# Swapping residues in a minibinder against PdaA

The target is PdaA, a peptidoglycan-N-acetylmuramic acid deacetylase from Bacillus subtilis. The modelled site combines a helix near its C-terminus, where hydrophobic and acidic side chains sit together, with neighbouring loops and short pieces of other helices and strands.

Target sequence: VPNEPINWGFKRSVNHQPPDAGKQLNSLIEKYDAFYLGNTKEKTIYLTFDNGYENGYTPKVLDVLKKHRVTGTFFVTGHFVKDQPQLIKRMSDEGHIIGNHSFHHPDLTTKTADQIQDELDSVNEEVYKITGKQDNLYLRPPRGVFSEYVLKETKRLGYQTVFWSVAFVDWKINNQKGKKYAYDHMIKQAHPGAIYLLHTVSRDNAEALDDAITDLKKQGYTFKSIDDLMFEKEMRLPSL

Starting 64-residue binder: MTRAEYEREVLHAILMKFLGRRLTKPQAKEYDRKLKAAKSIKEQVEIAKEANKEHGLHLDLSVV

Predicted starting complex, target first:
């Protein structure tokens, strides 16, 4: 299968409608059970975070999630796990999902099958040393870069790839655009089944999240985990 | 096997996939045994609710 690199991307939501990545991308990711939208039949939001390093704000994000009783998914790198074992433990103890963001955050399209396996399994090993809990097999490819080859190989290894349908510039810590910018994008891009990609290195995200969750709930959204999404799908599929 | 037995086996497997994987291995083994011994879907749901409460999990069981 091809290994041509693809950057995950889509035209952002307009009028609170789920984005559509287009026929070609949709067919490709569906072939390997990857997804970027949850249950689009209901006003349900799934919060996810990519954690490559700690900038001091993950505790505030966790406090906000606890306040609102929202389960998040944290896609962590090997560096984050080794640097912040106490945050990994807290995520686990508070019932959050710890997903896989590869060990070294490489472009996976440049790696052999064995190197891909090492990158992913090493994260799970380090998380297990801290939590004692079984592996989480949700994956988000580092840099948002993948290929059909990467999707095939990661699926063969038992991982399920999770993209996103809400994103905005929040990772540039030297050029943060303010709490209001973060809040406005969290609200403006909301749609049924939205999977948010946020970064906890962003002070603006940490400060805006409390108000955003409050107001999205007032607009009729509920917040569910990726486990809820996948559990619902399993309960609706015939097992025969 | 009966339809009721089949449905319990399917739910048992699904619950272990989504709750058991959020537990330590000894905890997961305990719930595996409880779910296997359950005599009804209702009993399986109650066991899953117990796991949520006792272990700080949040799986939405309303869809069962």
């Amino acid at each position: 299968v091809p290994n041509e690199p693809i950057n995950w991307g889509f035209k952002r939501s307009v009028n609170h409608q789920p984005p559509d990545a287009g026929k070609q991308l949709n067919s490709l990711i569906e072939k390997y059970d990857a997804f970027y939208l949850g249950n689009t039949k209901e006003k349900t939001i799934y919060l996810t975070f990519d954690n490559g390093y700690e900038n001091g704000y993950t505790p505030k994000v966790l406090d906000v999630l606890k306040k609102h009783r929202v389960t998040g998914t944290f896609f962590v790198t090997g560096h984050f796990v080794k640097d912040q074992p106490q945050l990994i433990k807290r995520m686990s103890d508070e019932g959050h999902i710890i997903g896989n963001h590869s060990f070294h955050h490489p472009d996976l399209t440049t790696k052999t099958a064995d190197q891909i396996q090492d990158e992913l399994d090493s994260v799970n090993e380090e998380v297990y040393k801290i939590t004692g809990k079984q592996d989480n097999l949700y994956l988000r490819p580092p840099r948002g870069v993948f290929s059909e080859y990467v999707l095939k190989e990661t699926k063969r290894l038992g991982y399920q790839t999770v993209f996103w349908s809400v994103a905005f510039v929040d990772w540039k810590i030297n050029n943060q655009k303010g709490k209001k910018y973060a809040y406005d994008h969290m609200i403006k891009q909301a749609h049924p089944g939205a999977i948010y990609l946020l970064h906890t290195v962003s002070r603006d995200n940490a400060e805006a999240l409390d108000d955003a969750i409050t107001d999205l709930k007032k607009q009729g959204y509920t917040f569910k985990s990726i486990d809820d999404l996948m559990f619902e799908k399993e309960m609706r599929l015939p097992s025969l | 096997m009966t339809r009721a037995e089949y449905e319990r086996e399917v739910l048992h497997a699904i619950l272990m996939k989504f709750l058991g994987r959020r537990l330590t291995k000894p905890q997961a083994k305990e719930y595996d045994r409880k779910l296997k011994a359950a005599k009804s879907i209702k009993e399986q749901v109650e066991i899953a609710k117990e796991a949520n409460k006792e272990h700080g999990l949040h799986l939405d069981l309303s869809v069962v």

Every structure and binding effect here is computed, and none is measured.

At the start, the binder's first helix and C-terminal loop lie against the target helix around F231. Each mutant is compared with the parent sequence, meaning the best design so far. Residues belong to the binder unless marked as the target's.

## Mutant 1: P26E and V63P

P26, in helix 2, has no lasting target contact. V63, in the C-terminal loop, rests against target F231, E232 and M235. Is this mutant a weaker or stronger partner?

Result: Neither, by prediction, so the parent sequence stays. P63 adds target M235 to the contacts V63 makes with target F231 and E232, while E26 stays off the interface. Y6 and R21 lose hydrogen bonds to the target backbone, which may offset the addition.

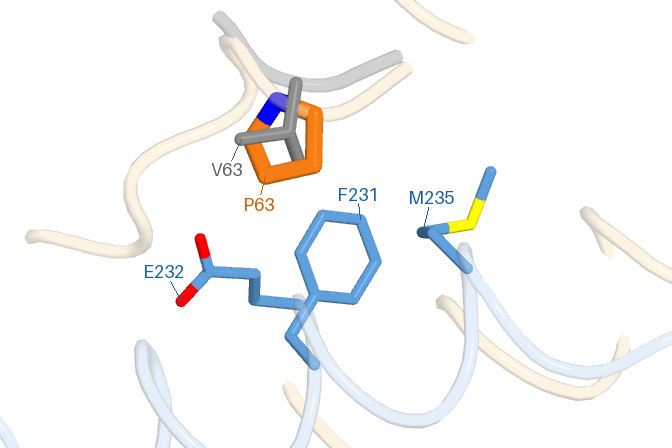
V63P beside target F231, E232 and M235, with the old side chain gray, the new one orange and target residues blue. Here and below, any dashes link polar atoms that lie close in one sampled model; the description keeps to bonds found in a majority of the models.

## Mutant 2: G56N and V63P

The same V63 swap now comes with one at loop residue G56, which grazes target E94 and G95. Would skipping this mutant mean missing a better binder?

Result: Yes, it is predicted to bind better, and it becomes the parent sequence. N56 hydrogen-bonds to the backbone of target D93, P63 again reaches target M235, and R22 gains a hydrogen bond to the backbone of target G95. Asparagine's amide may supply an anchor that glycine lacks, though neither swap is tested alone.

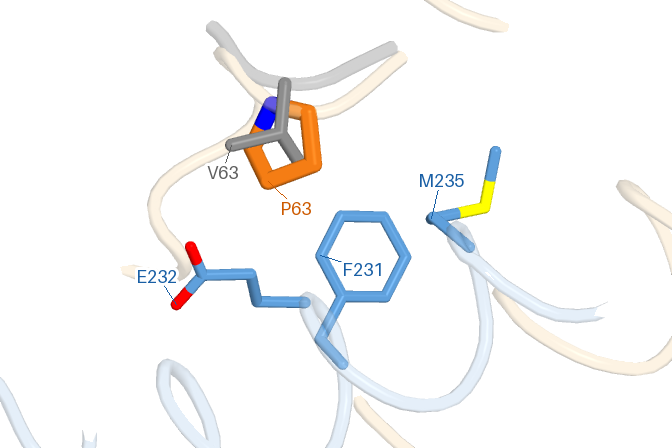
V63P with target F231, E232 and M235.

## Mutant 3: K53E and N56G

K53, in helix 3, makes no regular contact, while N56 holds the backbone of target D93. Would these swaps be a gain or a loss for binding?

Result: Neither one, as modelled, and the parent sequence stands. G56 gives up the hydrogen bond and E53 engages nothing, but V10 and I14 now meet target L240. Either that bond matters little or other changes compensate.

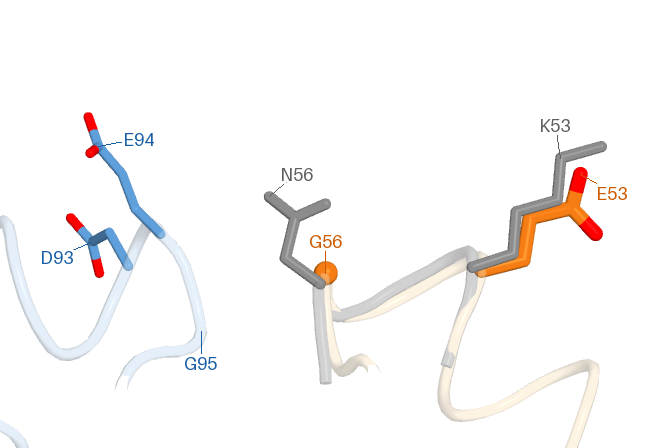
N56G and K53E, with target D93, E94 and G95.

## Mutant 4: R22W and L23Q

In the loop after helix 1, R22 forms a salt bridge with target D227 and a hydrogen bond to the backbone of target G95. L23 brushes target G132 and K133. Assume both swaps are made: is binding predicted to drop?

Result: Yes, sharply, and both are discarded. The binder can no longer be placed reliably, so its new contacts are unknown. Tryptophan cannot replace arginine's charge pairing, a plausible cause, although L23Q may contribute.

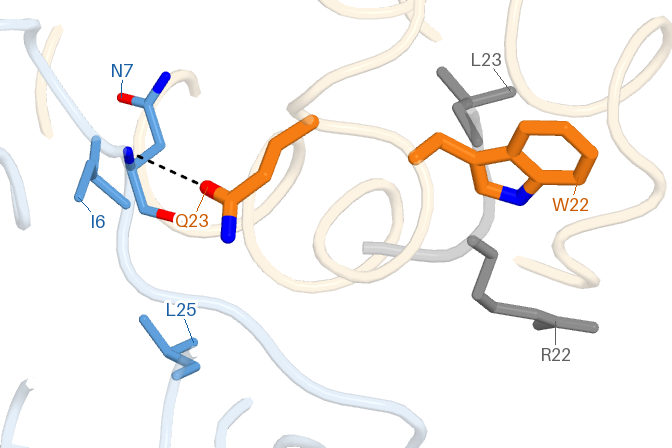
R22W and L23Q, with the parent binder overlaid on the new pose and target I6, N7 and L25 drawn.

## Mutant 5: T24Y and P63N

Loop residue T24 skims target T131, G132 and K133, while P63 sits against target F231, E232 and M235. Does this mutant lose affinity?

Result: Yes, predicted affinity falls, so the parent sequence stays. Y24 leans on target G132, but N63 keeps only a glancing contact with target E232. A polar amide probably covers the hydrophobic patch less well than proline or valine does.

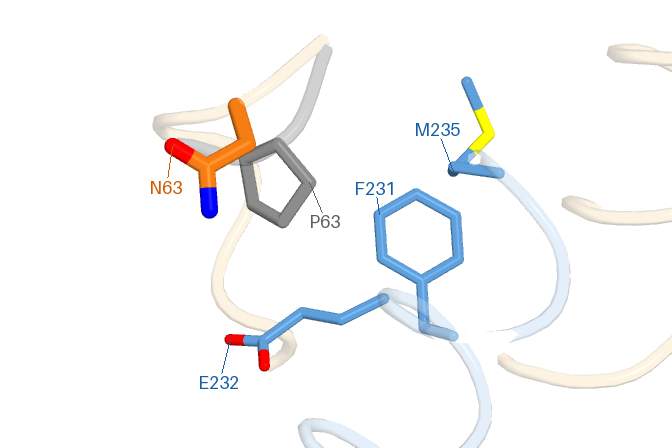
P63N with target F231, E232 and M235.

## Mutant 6: I14W and L23W

I14, in helix 1, nestles against target F231, E234 and M235. L23 only just reaches target G132 and K133. Do two tryptophans make a weaker or stronger partner?

Result: Much weaker, the prediction says, and neither is kept. Each tryptophan has the same target neighbours as its predecessor, but K17 and F18 lose target E234, and L11 shifts from target M235 to F231. The bulk of W14 may disturb how helix 1 sits, though W23 cannot be cleared.

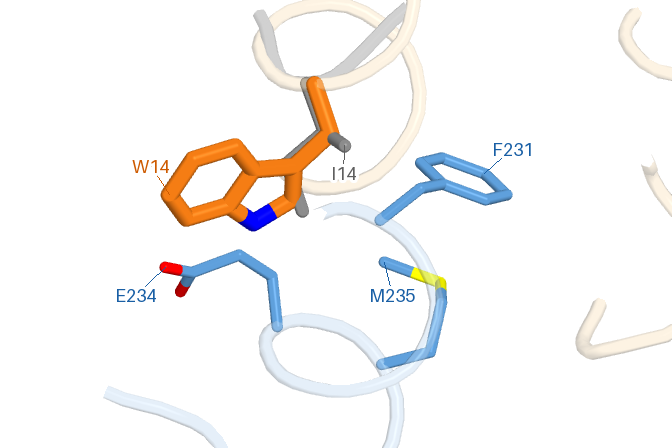
I14W with target F231, E234 and M235.

## Mutant 7: F18M and R21I

F18, in helix 1, lies against target D227, M230, F231 and E234. Loop residue R21 forms salt bridges with target D135 and D227 and touches target L137. Would passing over this pair cost us a better binder?

Result: No, computed binding declines steeply, and the pair is dropped. No trustworthy binding arrangement emerges. Removing an aromatic ring and a paired positive charge together probably strips away too much support, but their shares cannot be separated.

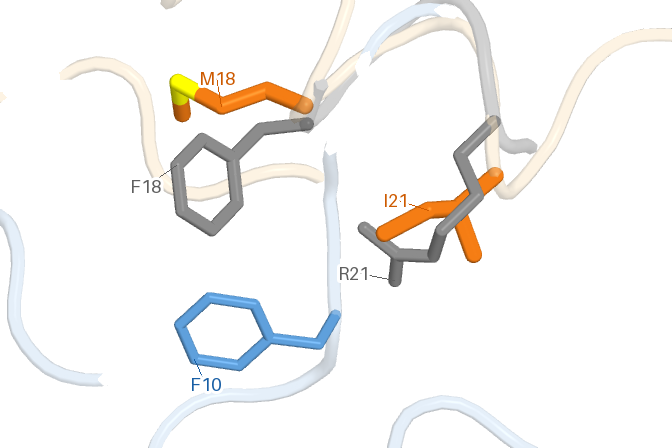
R21I and F18M, with the parent binder overlaid on the new pose and target F10 drawn.

## Mutant 8: I14H and H58L

I14 contacts target F231, E234 and M235. In this parent sequence, loop residue H58 lightly touches target T71, E94, G95 and D228. Are these swaps a gain or a loss?

Result: A large predicted loss, leaving the parent sequence unchanged. The binder docks differently, with H14 against target D227, D228 and F231, and L58 against target R69. Histidine may be too polar for isoleucine's place, though either swap could drive the move.

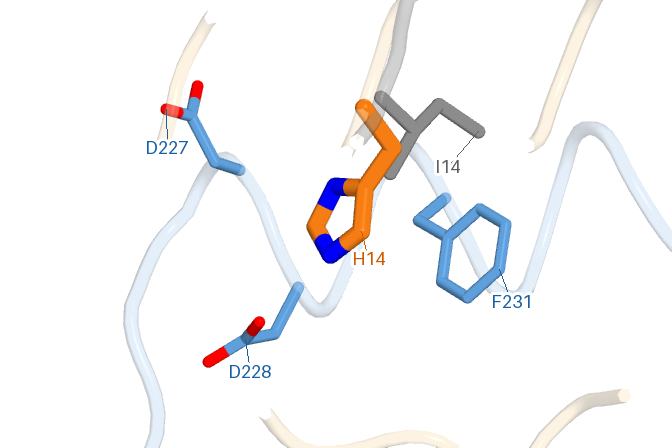
I14H, with the parent binder overlaid on the new pose and target D227, D228 and F231 drawn.

## Mutant 9: K29E and L57I

K29, in helix 2, has no persistent contact, and loop residue L57 grazes target G95. With both swapped, is binding predicted to drop?

Result: No, it is predicted to rise, and this becomes the parent sequence. Neither E29 nor I57 holds on to the target, so direct contacts do not explain the gain. Altered charge or loop shape might.

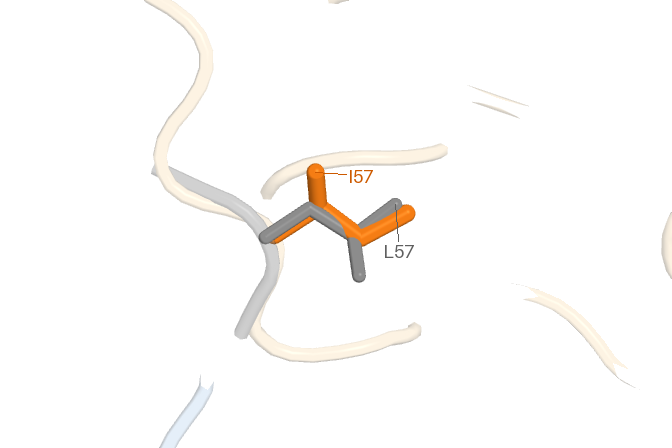
L57I, with no target residue near enough to draw.

## Mutant 10: R3E and P26E

Neither R3 in helix 1 nor P26 in helix 2 touches the target consistently. Does the mutant lose affinity?

Result: No, it gains predicted affinity, and both swaps join the parent sequence. The glutamates also stay off the interface. D60 no longer sits close to the like-charged target E232, which may ease repulsion, but the contacts give no clear explanation.

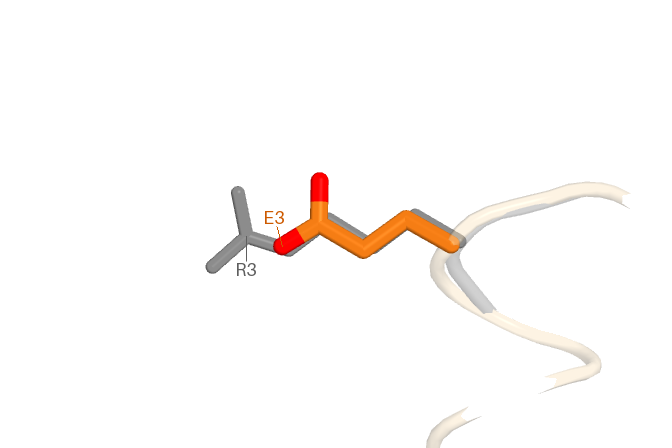
R3E, with no target residue near enough to draw.

## Mutant 11: F18Y and P63F

F18 fits against target D227, M230, F231 and E234, and P63 covers target F231, E232 and M235. Is this mutant a weaker or stronger partner?

Result: Weaker, as computed, so the parent sequence stays. Y18 hydrogen-bonds to target E234 and the backbone of target M230, and F63 keeps proline's neighbours. However, R22 loses its salt bridge with target D227. The larger side chains may shift the interface at a cost the new bonds cannot repay.

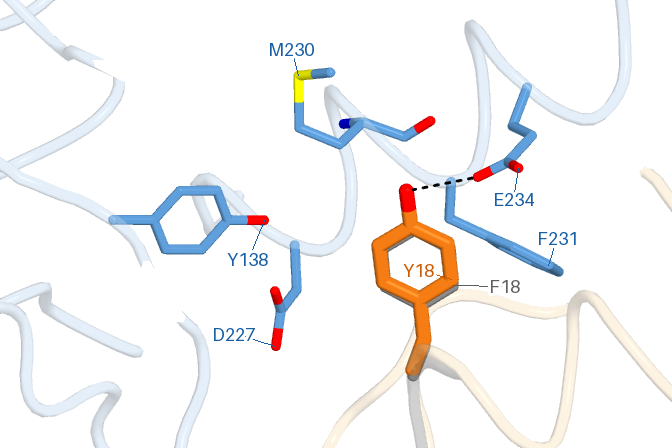
F18Y with target Y138, D227, M230, F231 and E234.

## Mutant 12: K25P and K53A

K25, in helix 2, brushes target G132, while K53 has no stable partner on the target. Would leaving this mutant out mean missing a better binder?

Result: No, it is expected to bind about the same and is not kept. P25 meets target Y128, A53 stays clear, and R22 adds a salt bridge with target D135. Extra contacts do not necessarily improve a prediction.

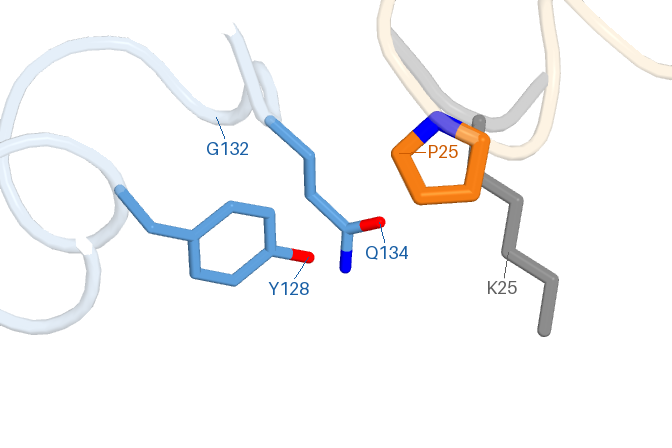
K25P with target Y128, G132 and Q134.

## Mutant 13: H12A and P63V

H12, in helix 1, makes no lasting contact, while P63 lies on target F231, E232 and M235. Would these swaps be a gain or a loss?

Result: Neither one is predicted, and the parent sequence stands. A12 stays off the interface, and V63 reaches the same residues as proline. Either compact, nonpolar side chain seems to suit this spot.

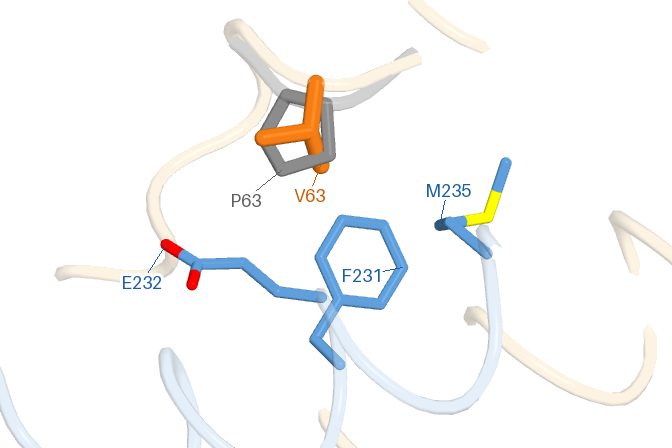
P63V with target F231, E232 and M235.

## Mutant 14: K25H and H58T

K25 skims target G132, and H58 now hydrogen-bonds to target T71. Suppose both are swapped: is binding predicted to drop?

Result: Yes, a drop is predicted, so neither is carried forward. T58 keeps the hydrogen bond and H25 remains peripheral. Elsewhere, R21 loses its salt bridge with target D227 and D60 fits less closely against target D228, so the cost may be indirect.

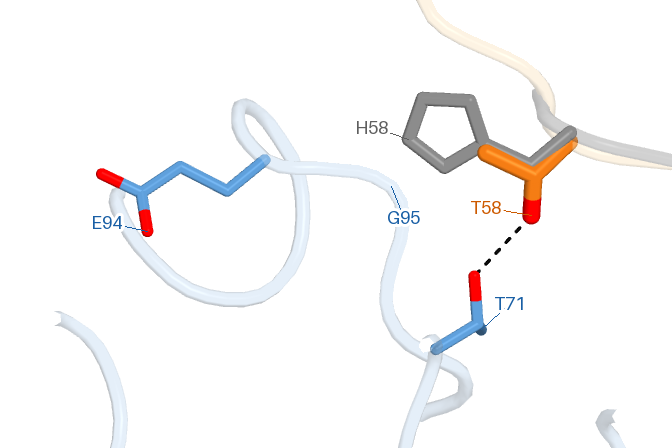
H58T with target T71, E94 and G95.

## Mutant 15: K39E and N56G

Loop residue K39 has no regular contact, while N56 bonds to the backbone of target D93. Does this mutant lose affinity?

Result: No, modelled affinity is preserved, and the parent sequence stays. E39 engages nothing and G56 loses the bond, but Y6 and H58 gain hydrogen bonds to the backbone of target L240 and E94, respectively. As in mutant 3, N56 looks dispensable, at least alongside a lysine-to-glutamate swap.

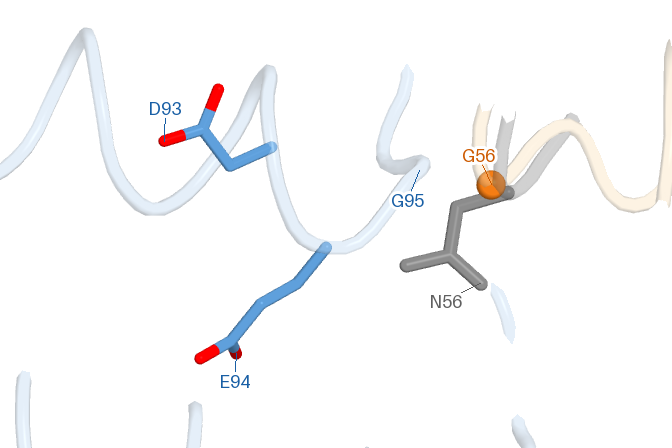
N56G with target D93, E94 and G95.

## Mutant 16: K17R and N56G

K17, in helix 1, forms a salt bridge with target E234, and N56 holds the backbone of target D93. Is this mutant a weaker or stronger partner?

Result: Weaker, by prediction, and it is set aside. R17 keeps the salt bridge, but G56 loses its hydrogen bond, R21 its bridge to target D227, and R22 its bond to target G95. Since N56G is tolerated in other pairings, K17R or the combination may be unsettling the arginine loop.

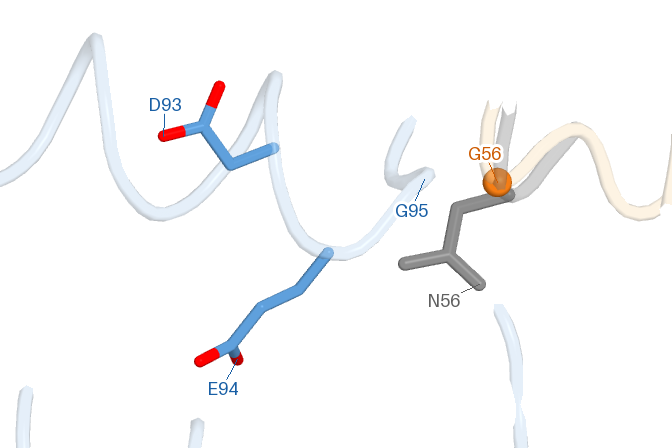
N56G with target D93, E94 and G95.

## The best design

Mutant 10 is the overall best. It carries R3E, P26E, K29E, G56N, L57I and V63P, has a confidently modelled interface, and is predicted to bind far better than the start.

Its sequence: MTEAEYEREVLHAILMKFLGRRLTKEQAEEYDRKLKAAKSIKEQVEIAKEANKEHNIHLDLSPV

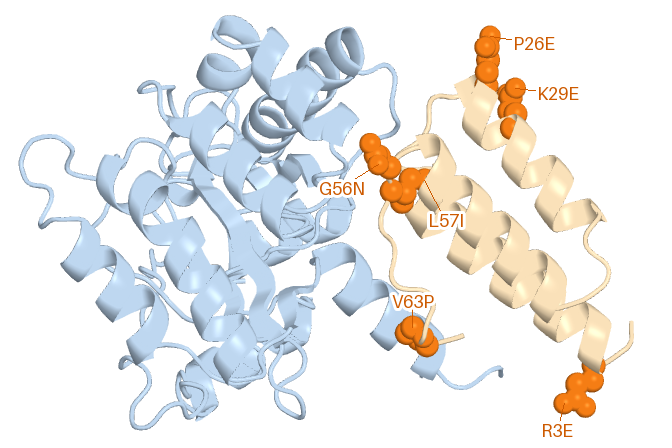
The final complex, with the target pale blue, the binder pale orange and side chains that differ from the start as orange spheres.

## What PdaA wants from a binder

The predictions favor a hydrophobic cover over target F231 and M235, supplied by L11, I14, L15 and F18 in helix 1 and L59, L61, P63 and V64 in the tail. Isoleucine at 14, phenylalanine at 18 and proline or valine at 63 fare best among the residues tried.

Around that patch, they favor complementary charges: R21 and R22 with target D227, K17 with target E234, and D60 with target K224. H58 and N56 add hydrogen bonds at the edge, though the latter seems optional. Glutamates away from the interface accompany two improvements, for uncertain reasons.

Because every swap comes paired, the warnings are inferences. The predictions argue against bulky or polar residues at 14, asparagine at 63, and trading away F18, even for extra hydrogen bonds. Most consistently, mutants that remove either loop arginine or break its bridge to target D227 are predicted to bind worse.